# Substitutions in an antibody Fv against a PAS domain-containing protein

The target, a PAS domain-containing protein from Bacteroidota: MPDLNLYNESLKNADLKDKSIIMPLMSWDIYSNYYQDLKAQNADFSQLTDLKIGYNWDLKIDLLEELQNNDTILVTNVDLKIEFASQGILEMTGYLPEEVIGKSPKMFQGEKTSEEKRQQIKEAILAQKPFEATVVNYRKSGETYDCHIRSFPVFNKKGQLSHFIALEKAA

The starting Fv, with each chain numbered sequentially: VH: QVQLVQSGAEVKKPGASVKVSCKASGYTDLLSYYNWVRQAPGQGLEWMGEIFLLRGTTYYDEKFQGRVTMTRDTSISTAYMELSRLRSDDTAVYYCAREPDFFEPGLAYWGQGTTVTVSS VL: DIQMTQSPSFLSASVGDRVTITCRASQSVINILAWYQQKPEKAPKRLIYKATTLSSGVPSRFSGSGSGTEFTLTISSLQPEDFATYYCQQEGSEPYTFGQGTKLEIK

This is the structural model for those sequences.
């Protein structure tokens, strides 16, 4: 029954004698990173699902797929204050999710956003319509970057405006 | 370009109420927060609260909770701040102020101020 | 609530001097901080927003720096029209508190 000990001994010997030994340590680091990413994504999906259920969202997009395909998902309430930010916001912007909750999305923007794009976004928000734009955003460090945003209103099943969702990628 | 014009100076007795108006001229942006800021004689600026023009949602500084009411009338581009149960330490200049638009923080537009004097 | 503390509260300086005013927050406000200039009997005027961005029409001798909890307004070569009171304000979290002010007077 101690075949596991022989296997473990083989791994230890390989670790000591060969560059392929380093590969198991790199695999542990890579595995740990993938595991932490999966935990973060699952936590984000759970929180988004709680919002969807709690606010009775009439939403047909696949939230898990969108978490996988975008750097960040932001959710604002009808007063345009952030209620949810996915964990990917840290790598994209340098802000922790908890740092942005309760704040306005204007915290990421500045004077470099063109007046035409500002007007497009304002019109879409007021009309409760989706919009797609690339805007100049600011990281916590002050560095600018281009942010591609796909935003849309979210209605509850009674047809009332509940939230806005923004799907964001650094370009 | 936005100009904010406030109602005129007021003299009140302790226990009374005051309602200050702030009319925006020119461009009206429903995605704006109107802020109310006061300044007692010889003192600094004190933020009182905000109102979201589109929805009328308010946030008040704890110091003014229960005494302040902020409202707006979008049809005439006017915001209001009412302060009740006035005390002598409510003597101040009251300003309305707002951000230039949804995407630019900081209070770029200020009213001229409304002097409220509370004396017995 | 986030407390904003300015230093110094009072500053006497000469035309041409370099002047520095500091604002400290009790908690991080990230970079969502504005600087205002106020002259007697006038409404405040925004100089800087987002800690470092100069407002339109403000002379380039004004600059802002900092992030998180410590911020600085600098006037590189003081002019006669710069004698005023200066305030910082955070907009990171409601209530959007002001510093107590820094009065800058001519020496």
């Amino acid at each position: 029954m101690p075949d596991l000990n022989l296997y473990n001994e083989s791994l230890k010997n390989a670790d000591l004698k060969d560059k392929s030994i380093i590969m198991p340590l790199m695999s542990w680091d890579i595995y740990s990173n993938y595991y932490q990413d999966l935990k973060a994504q699952n936590a984000d999906f759970s929180q988004l699902t709680d919002l969807k259920i709690g606010y009775n969202w009439d939403l047909k997009i696949d939230l898990l797929e969108e978490l996988q395909n975008n750097d960040t998902i932001l959710v604002t309430n009808v007063d345009l204050k952030i209620e949810f930010a996915s964990q990917g916001i840290l790598e994209m912007t340098g802000y922790l999710p908890e740092e942005v909750i309760g704040k306005s999305p204007k915290m990421f923007q500045g004077e470099k956003t063109s007046e035409e794009k500002r007007q497009q976004i304002k019109e879409a928000i007021l009309a409760q319509k989706p919009f797609e734009a690339t805007v100049v955003n600011y990281r916590k460090s002050g560095e600018t970057y281009d942010c591609h945003i796909r935003s849309f209103p979210v209605f509850n099943k009674k047809g009332q405006l509940s939230h806005f969702i923004a799907l964001e990628k650094a370009a | 370009q936005v100009q904010l014009v406030q109602s005129g100076a007021e003299v009140k007795k302790p226990g009374a109420s005051v309602k200050v108006s702030c009319k925006a001229s020119g461009y009206t942006d429903l995605l704006s927060y109107y802020n109310w800021v006061r300044q007692a004689p010889g003192q600094g600026l004190e933020w009182m609260g905000e109102i979201f023009l589109l929805r009328g949602t308010t946030y008040y500084d704890e110091k003014f909770q229960g005494r302040v009411t902020m409202t707006r009338d979008t049809s005439i581009s006017t915001a209001y701040m009412e302060l009740s149960r006035l005390r002598s330490d409510d003597t101040a200049v009251y300003y309305c102020a707002r951000e230039p638009d949804f995407f630019e923080p900081g209070l770029a537009y200020w009213g001229q101020g409304t002097t409220v004097t509370v004396s017995s | 609530d986030i407390q904003m503390t300015q230093s110094p509260s009072f500053l006497s300086a000469s035309v041409g001097d370099r002047v520095t005013i500091t604002c400290r927050a009790s908690q991080s406000v990230i970079n969502i901080l504005a600087w205002y200039q106020q002259k007697p009997e006038k409404a405040p005027k925004r100089l800087i927003y987002k800690a470092t961005t100069l407002s339109s029409g403000v002379p380039s001798r004004f600059s802002g720096s900092g992030s998180g909890t410590e911020f600085t307004l600098t006037i590189s070569s003081l002019q006669p029209e710069d004698f005023a009171t200066y305030y910082c304000q955070q907009e990171g979290s409601e209530p959007y508190t002001f510093g107590q002010g820094t009065k800058l007077e001519i020496k």

All structures and binding effects described here were computed, not measured.

1. The first mutant carried VH L31E in CDR-H1, where the leucine had rested against target K122, I125 and L126. The predicted strength of binding shrank sharply, and the starting design remained the parent. No reliable pose emerged, but a charged carboxylate was probably a poor neighbour for the two hydrophobic residues, even with a lysine nearby.

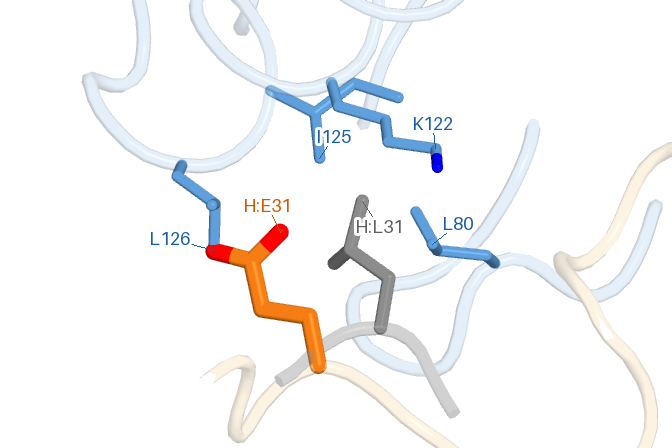
VH L31E laid onto the parent's pose, with the old side chain in gray, the new one in orange and target L80, K122, I125 and L126 in blue. Only one of the repeated predictions is pictured each time, with dashes for its possible hydrogen bonds; a bond that most other predictions lack is treated as absent in the text.

2. VL G92I replaced a CDR-L3 glycine whose backbone hydrogen-bonded to target K103. In silico, affinity declined relative to the parent, and the mutant could not be placed with confidence. A branched side chain may have crowded this spot or disfavored the backbone shape needed for the bond.

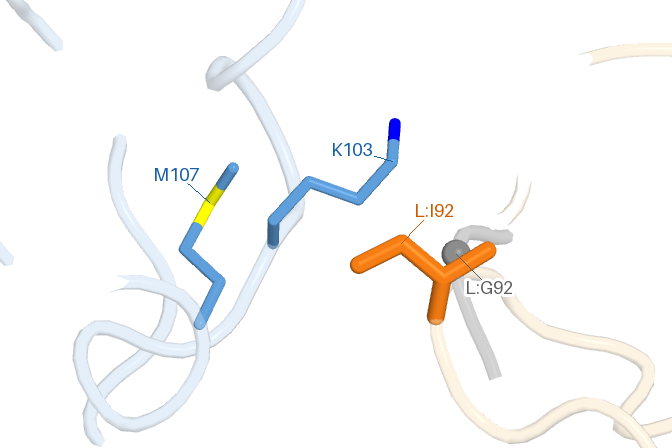
VL G92I with target K103 and M107.

3. VH R55W and VH F102W were made together. The CDR-H2 arginine had touched target V78, and the CDR-H3 phenylalanine target L80 and P105. Set against the parent, this mutant was predicted to be a much weaker binder. Its pose was uncertain; excess bulk was a plausible cause, though neither tryptophan could be singled out.

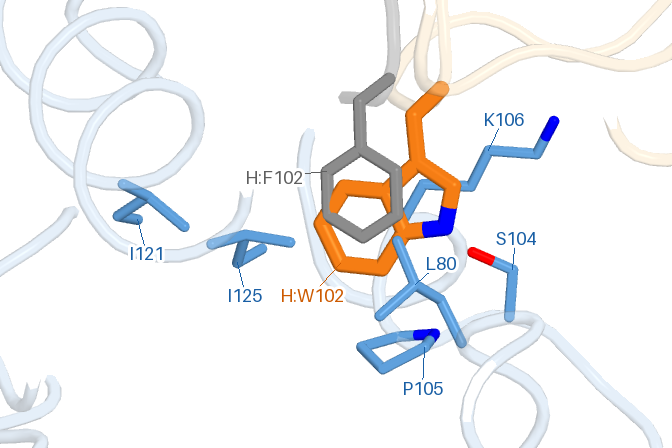
VH F102W with target L80, P105, I121 and I125.

4. VL I30Y put an aromatic ring in CDR-L1, where the isoleucine had lain against target Y95 and E99. The prediction here was that the mutant bound far worse. No dependable structure resulted, so it could only be inferred that tyrosine was too large for the space.

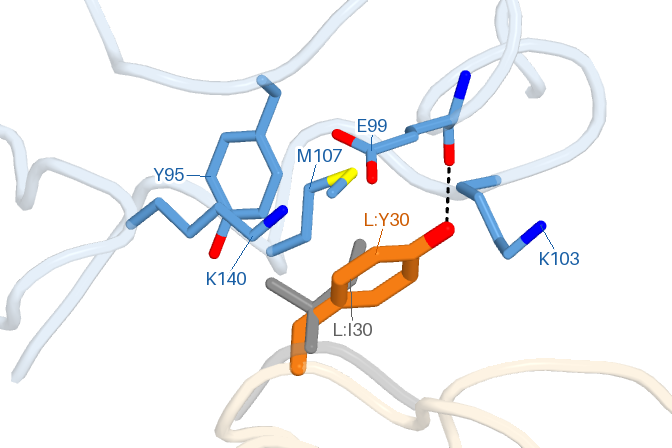
VL I30Y with target Y95, E99, K103, M107 and K140.

5. VH F103Y added a hydroxyl to a CDR-H3 ring nestled among target Q109, R118, I121 and K122, while VL I30V shortened the side chain beside target Y95 and E99. The computed result: a far worse binder, with no trustworthy pose. Burying a polar group, losing hydrophobic contact, or both could have been responsible.

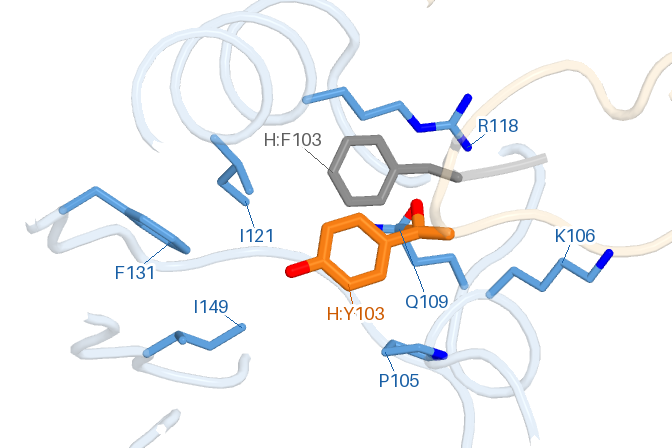
VH F103Y with target P105, K106, Q109, R118 and I121.

6. VH S32V changed a CDR-H1 serine that had no lasting contact with the target. Predicted binding strength grew, and this mutant became the parent. The valine made no lasting contact either, but VH F102 now reached target I125, while VH D101 lost its salt bridge to target K122. The benefit was probably indirect, perhaps through the way neighbouring loops settled.

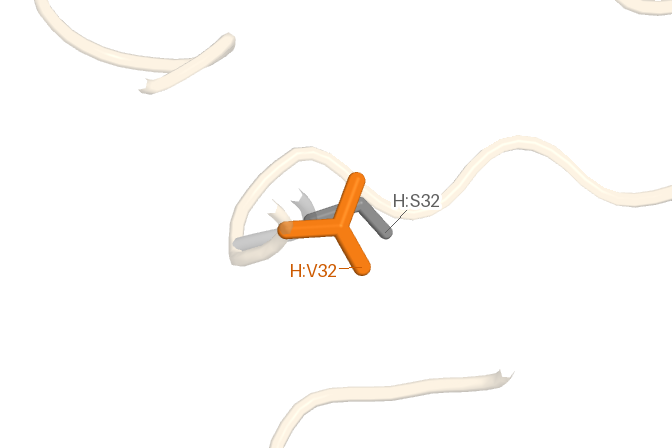
VH S32V, with no target residue close enough to be drawn.

7. VH R55S was paired with VH F102I. In the new parent, the arginine touched target V78 and formed a salt bridge with target D79, and the phenylalanine met target L80 and I125. In silico, affinity was on par with the parent, which was retained. The serine hydrogen-bonded to target D79, the isoleucine contacted target L80 and K122, and VH D101 regained its salt bridge to that lysine. Gains and losses may have cancelled.

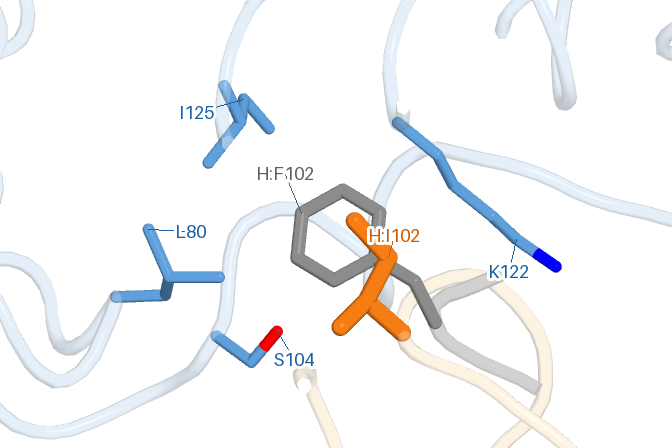
VH F102I with target L80, S104, K122 and I125.

8. VL I32E introduced a negative charge in CDR-L1, where the isoleucine had leaned on target K103. Set against the parent, the mutant was modelled as an equivalent binder and was not kept. The glutamate preserved the contact and added a salt bridge to the lysine. That attraction may only have repaid the cost of drawing both charges out of water.

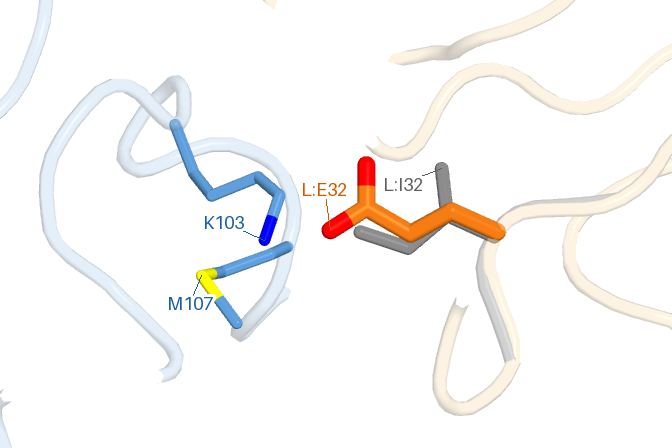
VL I32E with target K103 and M107.

9. VL I32R replaced the same isoleucine, next to target K103, with a positive residue. This time the mutant was predicted to bind far worse. The arginine touched target K103 and M107 and hydrogen-bonded to the backbone of target E99, while VL Y96 lost its hydrogen bond to target K81. Repulsion between the arginine and target K103 likely outweighed the added contacts.

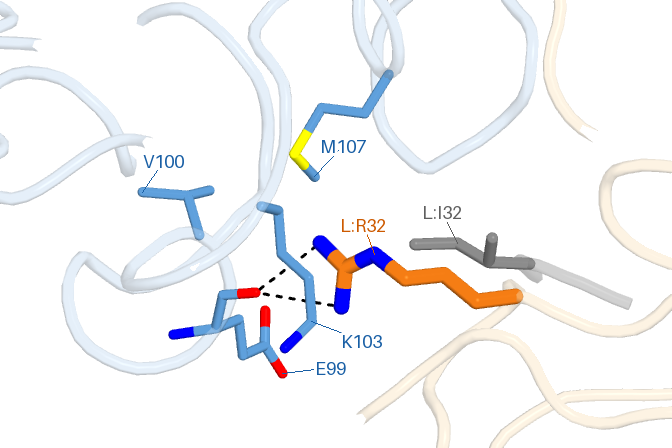
VL I32R with target E99, V100, K103 and M107.

10. VL N31Q lengthened a CDR-L1 residue that only grazed target Y95 and K140, and VL E94M replaced a CDR-L3 glutamate salt-bridged to target K81. The computed result: essentially no change in binding, so the parent stood. The glutamine settled against target K140, the methionine found no steady partner, VH Y59 met target K81, and the VH D101 backbone hydrogen-bonded to target K106. These contacts may have offset the lost salt bridge.

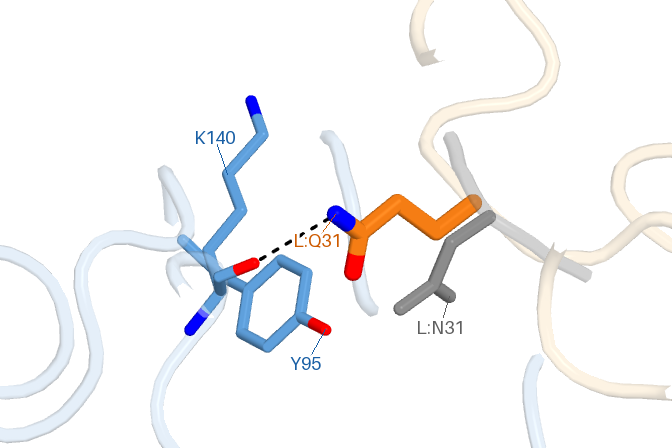
VL N31Q with target Y95 and K140.

11. VH F103Y was next made alone, at the ring surrounded by target Q109, R118, I121 and K122. The predicted strength of binding shrank greatly. The tyrosine kept these neighbours except target K122. Elsewhere, VH E99 pressed against target K106 and the VL S56 backbone hydrogen-bonded to target E111, but VH E104 came close to that like-charged glutamate. The hydroxyl probably fitted badly and shifted the loop, and it could by itself have accounted for the decline of mutant 5.

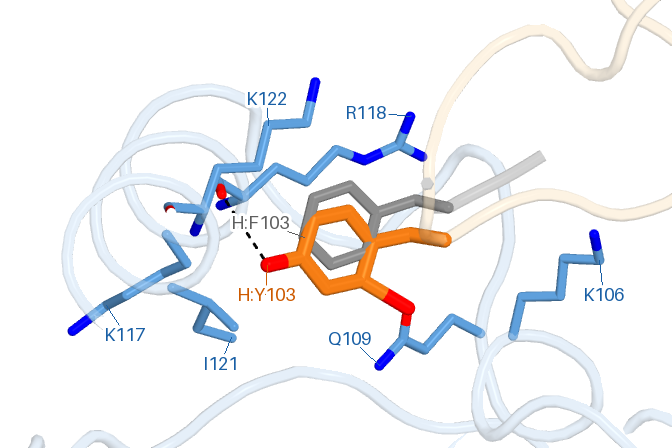
VH F103Y with target Q109, R118, I121 and K122.

12. VL I30Y was repeated in the parent carrying VH S32V, where the isoleucine touched target Y95, E99 and K140. In silico, affinity declined steeply relative to the parent. Again the pose was unresolved, and the same outcome in both backgrounds suggested a local misfit of the tyrosine.

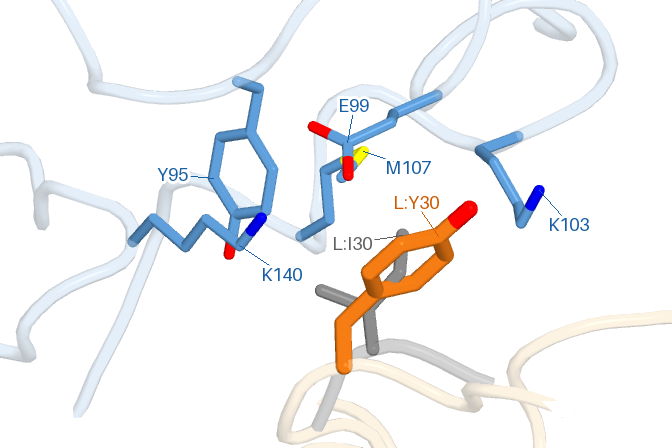
VL I30Y beside target Y95, E99, K103, M107 and K140.

13. VH F52W enlarged a CDR-H2 ring lying over target D79 and L80. Set against the parent, the mutant was predicted to be a weaker binder. The tryptophan kept both contacts, and packing increased between VH E99 and target K106 and between VH D101 and target R118 and K122. However, hydrogen bonds were lost from VH Y33 to the target D79 backbone and from VL Y96 to target K81. The larger ring may have nudged those partners apart.

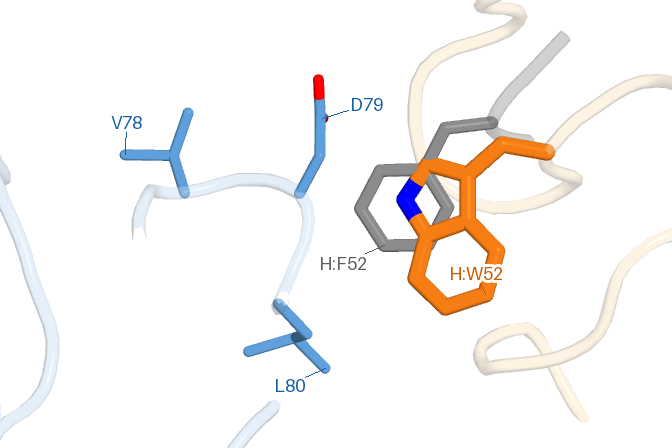
VH F52W with target V78, D79 and L80.

14. VH D29E extended a CDR-H1 aspartate salt-bridged to target K122, and VL Y96F removed the CDR-L3 hydroxyl bonded to target K81. The prediction was that the mutant bound about the same, and neither substitution was carried forward. The glutamate held the salt bridge and also lay along the lysine, whereas the phenylalanine had no stable target contact. Either both effects were small or they balanced.

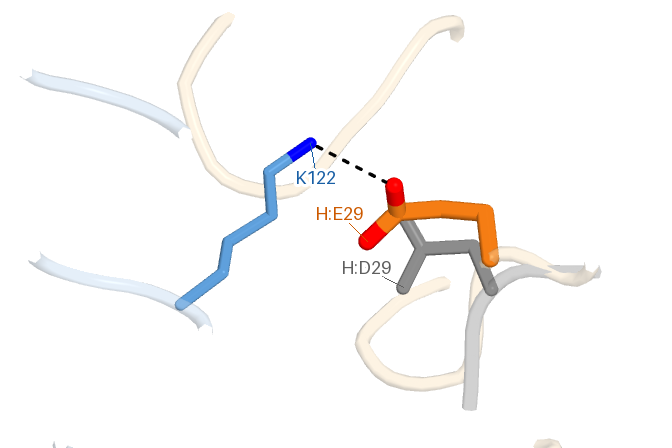
VH D29E with target K122.

15. VH F102M replaced the ring touching target L80 and I125, and VL I32L reshaped the side chain against target K103. The computed result: a far better binder, which became the parent. The methionine kept both contacts and added target K122, while the leucine reached target M107 as well as K103. VH D101 closed against target K122 and recovered that salt bridge, and VH E99 packed against target K106. Hydrophobic side chains of different shape probably let the surfaces fit more closely, although neither substitution was tested alone.

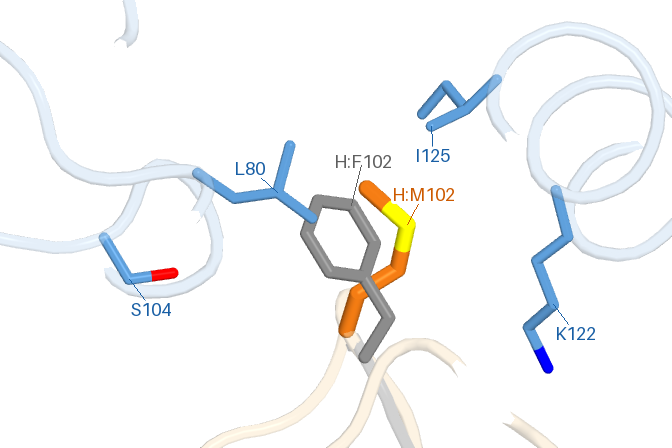
VH F102M with target L80, S104, K122 and I125.

The best design combined VH S32V, VH F102M and VL I32L. Its modelled interface was confident, and it was predicted to bind far better than the starting Fv.

Its sequence: VH: QVQLVQSGAEVKKPGASVKVSCKASGYTDLLVYYNWVRQAPGQGLEWMGEIFLLRGTTYYDEKFQGRVTMTRDTSISTAYMELSRLRSDDTAVYYCAREPDMFEPGLAYWGQGTTVTVSS VL: DIQMTQSPSFLSASVGDRVTITCRASQSVINLLAWYQQKPEKAPKRLIYKATTLSSGVPSRFSGSGSGTEFTLTISSLQPEDFATYYCQQEGSEPYTFGQGTKLEIK

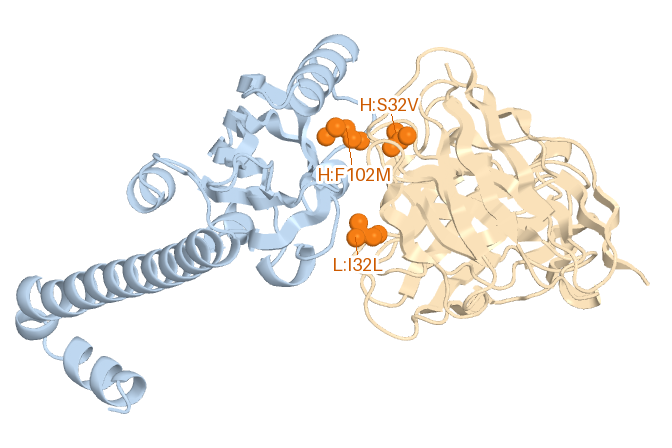
The whole final complex, with the target in pale blue, the binder in pale orange and the side chains of VH S32V, VH F102M and VL I32L as orange spheres.

The predictions favored hydrophobic side chains of well-matched size at the main contacts: leucine at VH 31 against target I125 and L126, phenylalanine at VH 52 over target D79 and L80, phenylalanine at VH 103 beside target R118 and I121, and isoleucine at VL 30 against target Y95. They also favored methionine at VH 102 together with leucine at VL 32, valine at the noncontacting VH 32, and glycine at VL 92, whose backbone bonded to target K103. Around these, the acidic VH D29, VH E99, VH D101 and VL E94 paired with the target's lysines and R118, though an extra salt bridge from VL 32 brought no predicted gain.

The changes to avoid, by the same predictions, were a negative charge at VH 31, a positive charge beside target K103, a hydroxyl on the VH 103 ring, and added bulk at VL 30, VL 92, VH 52, or VH 55 and VH 102 together.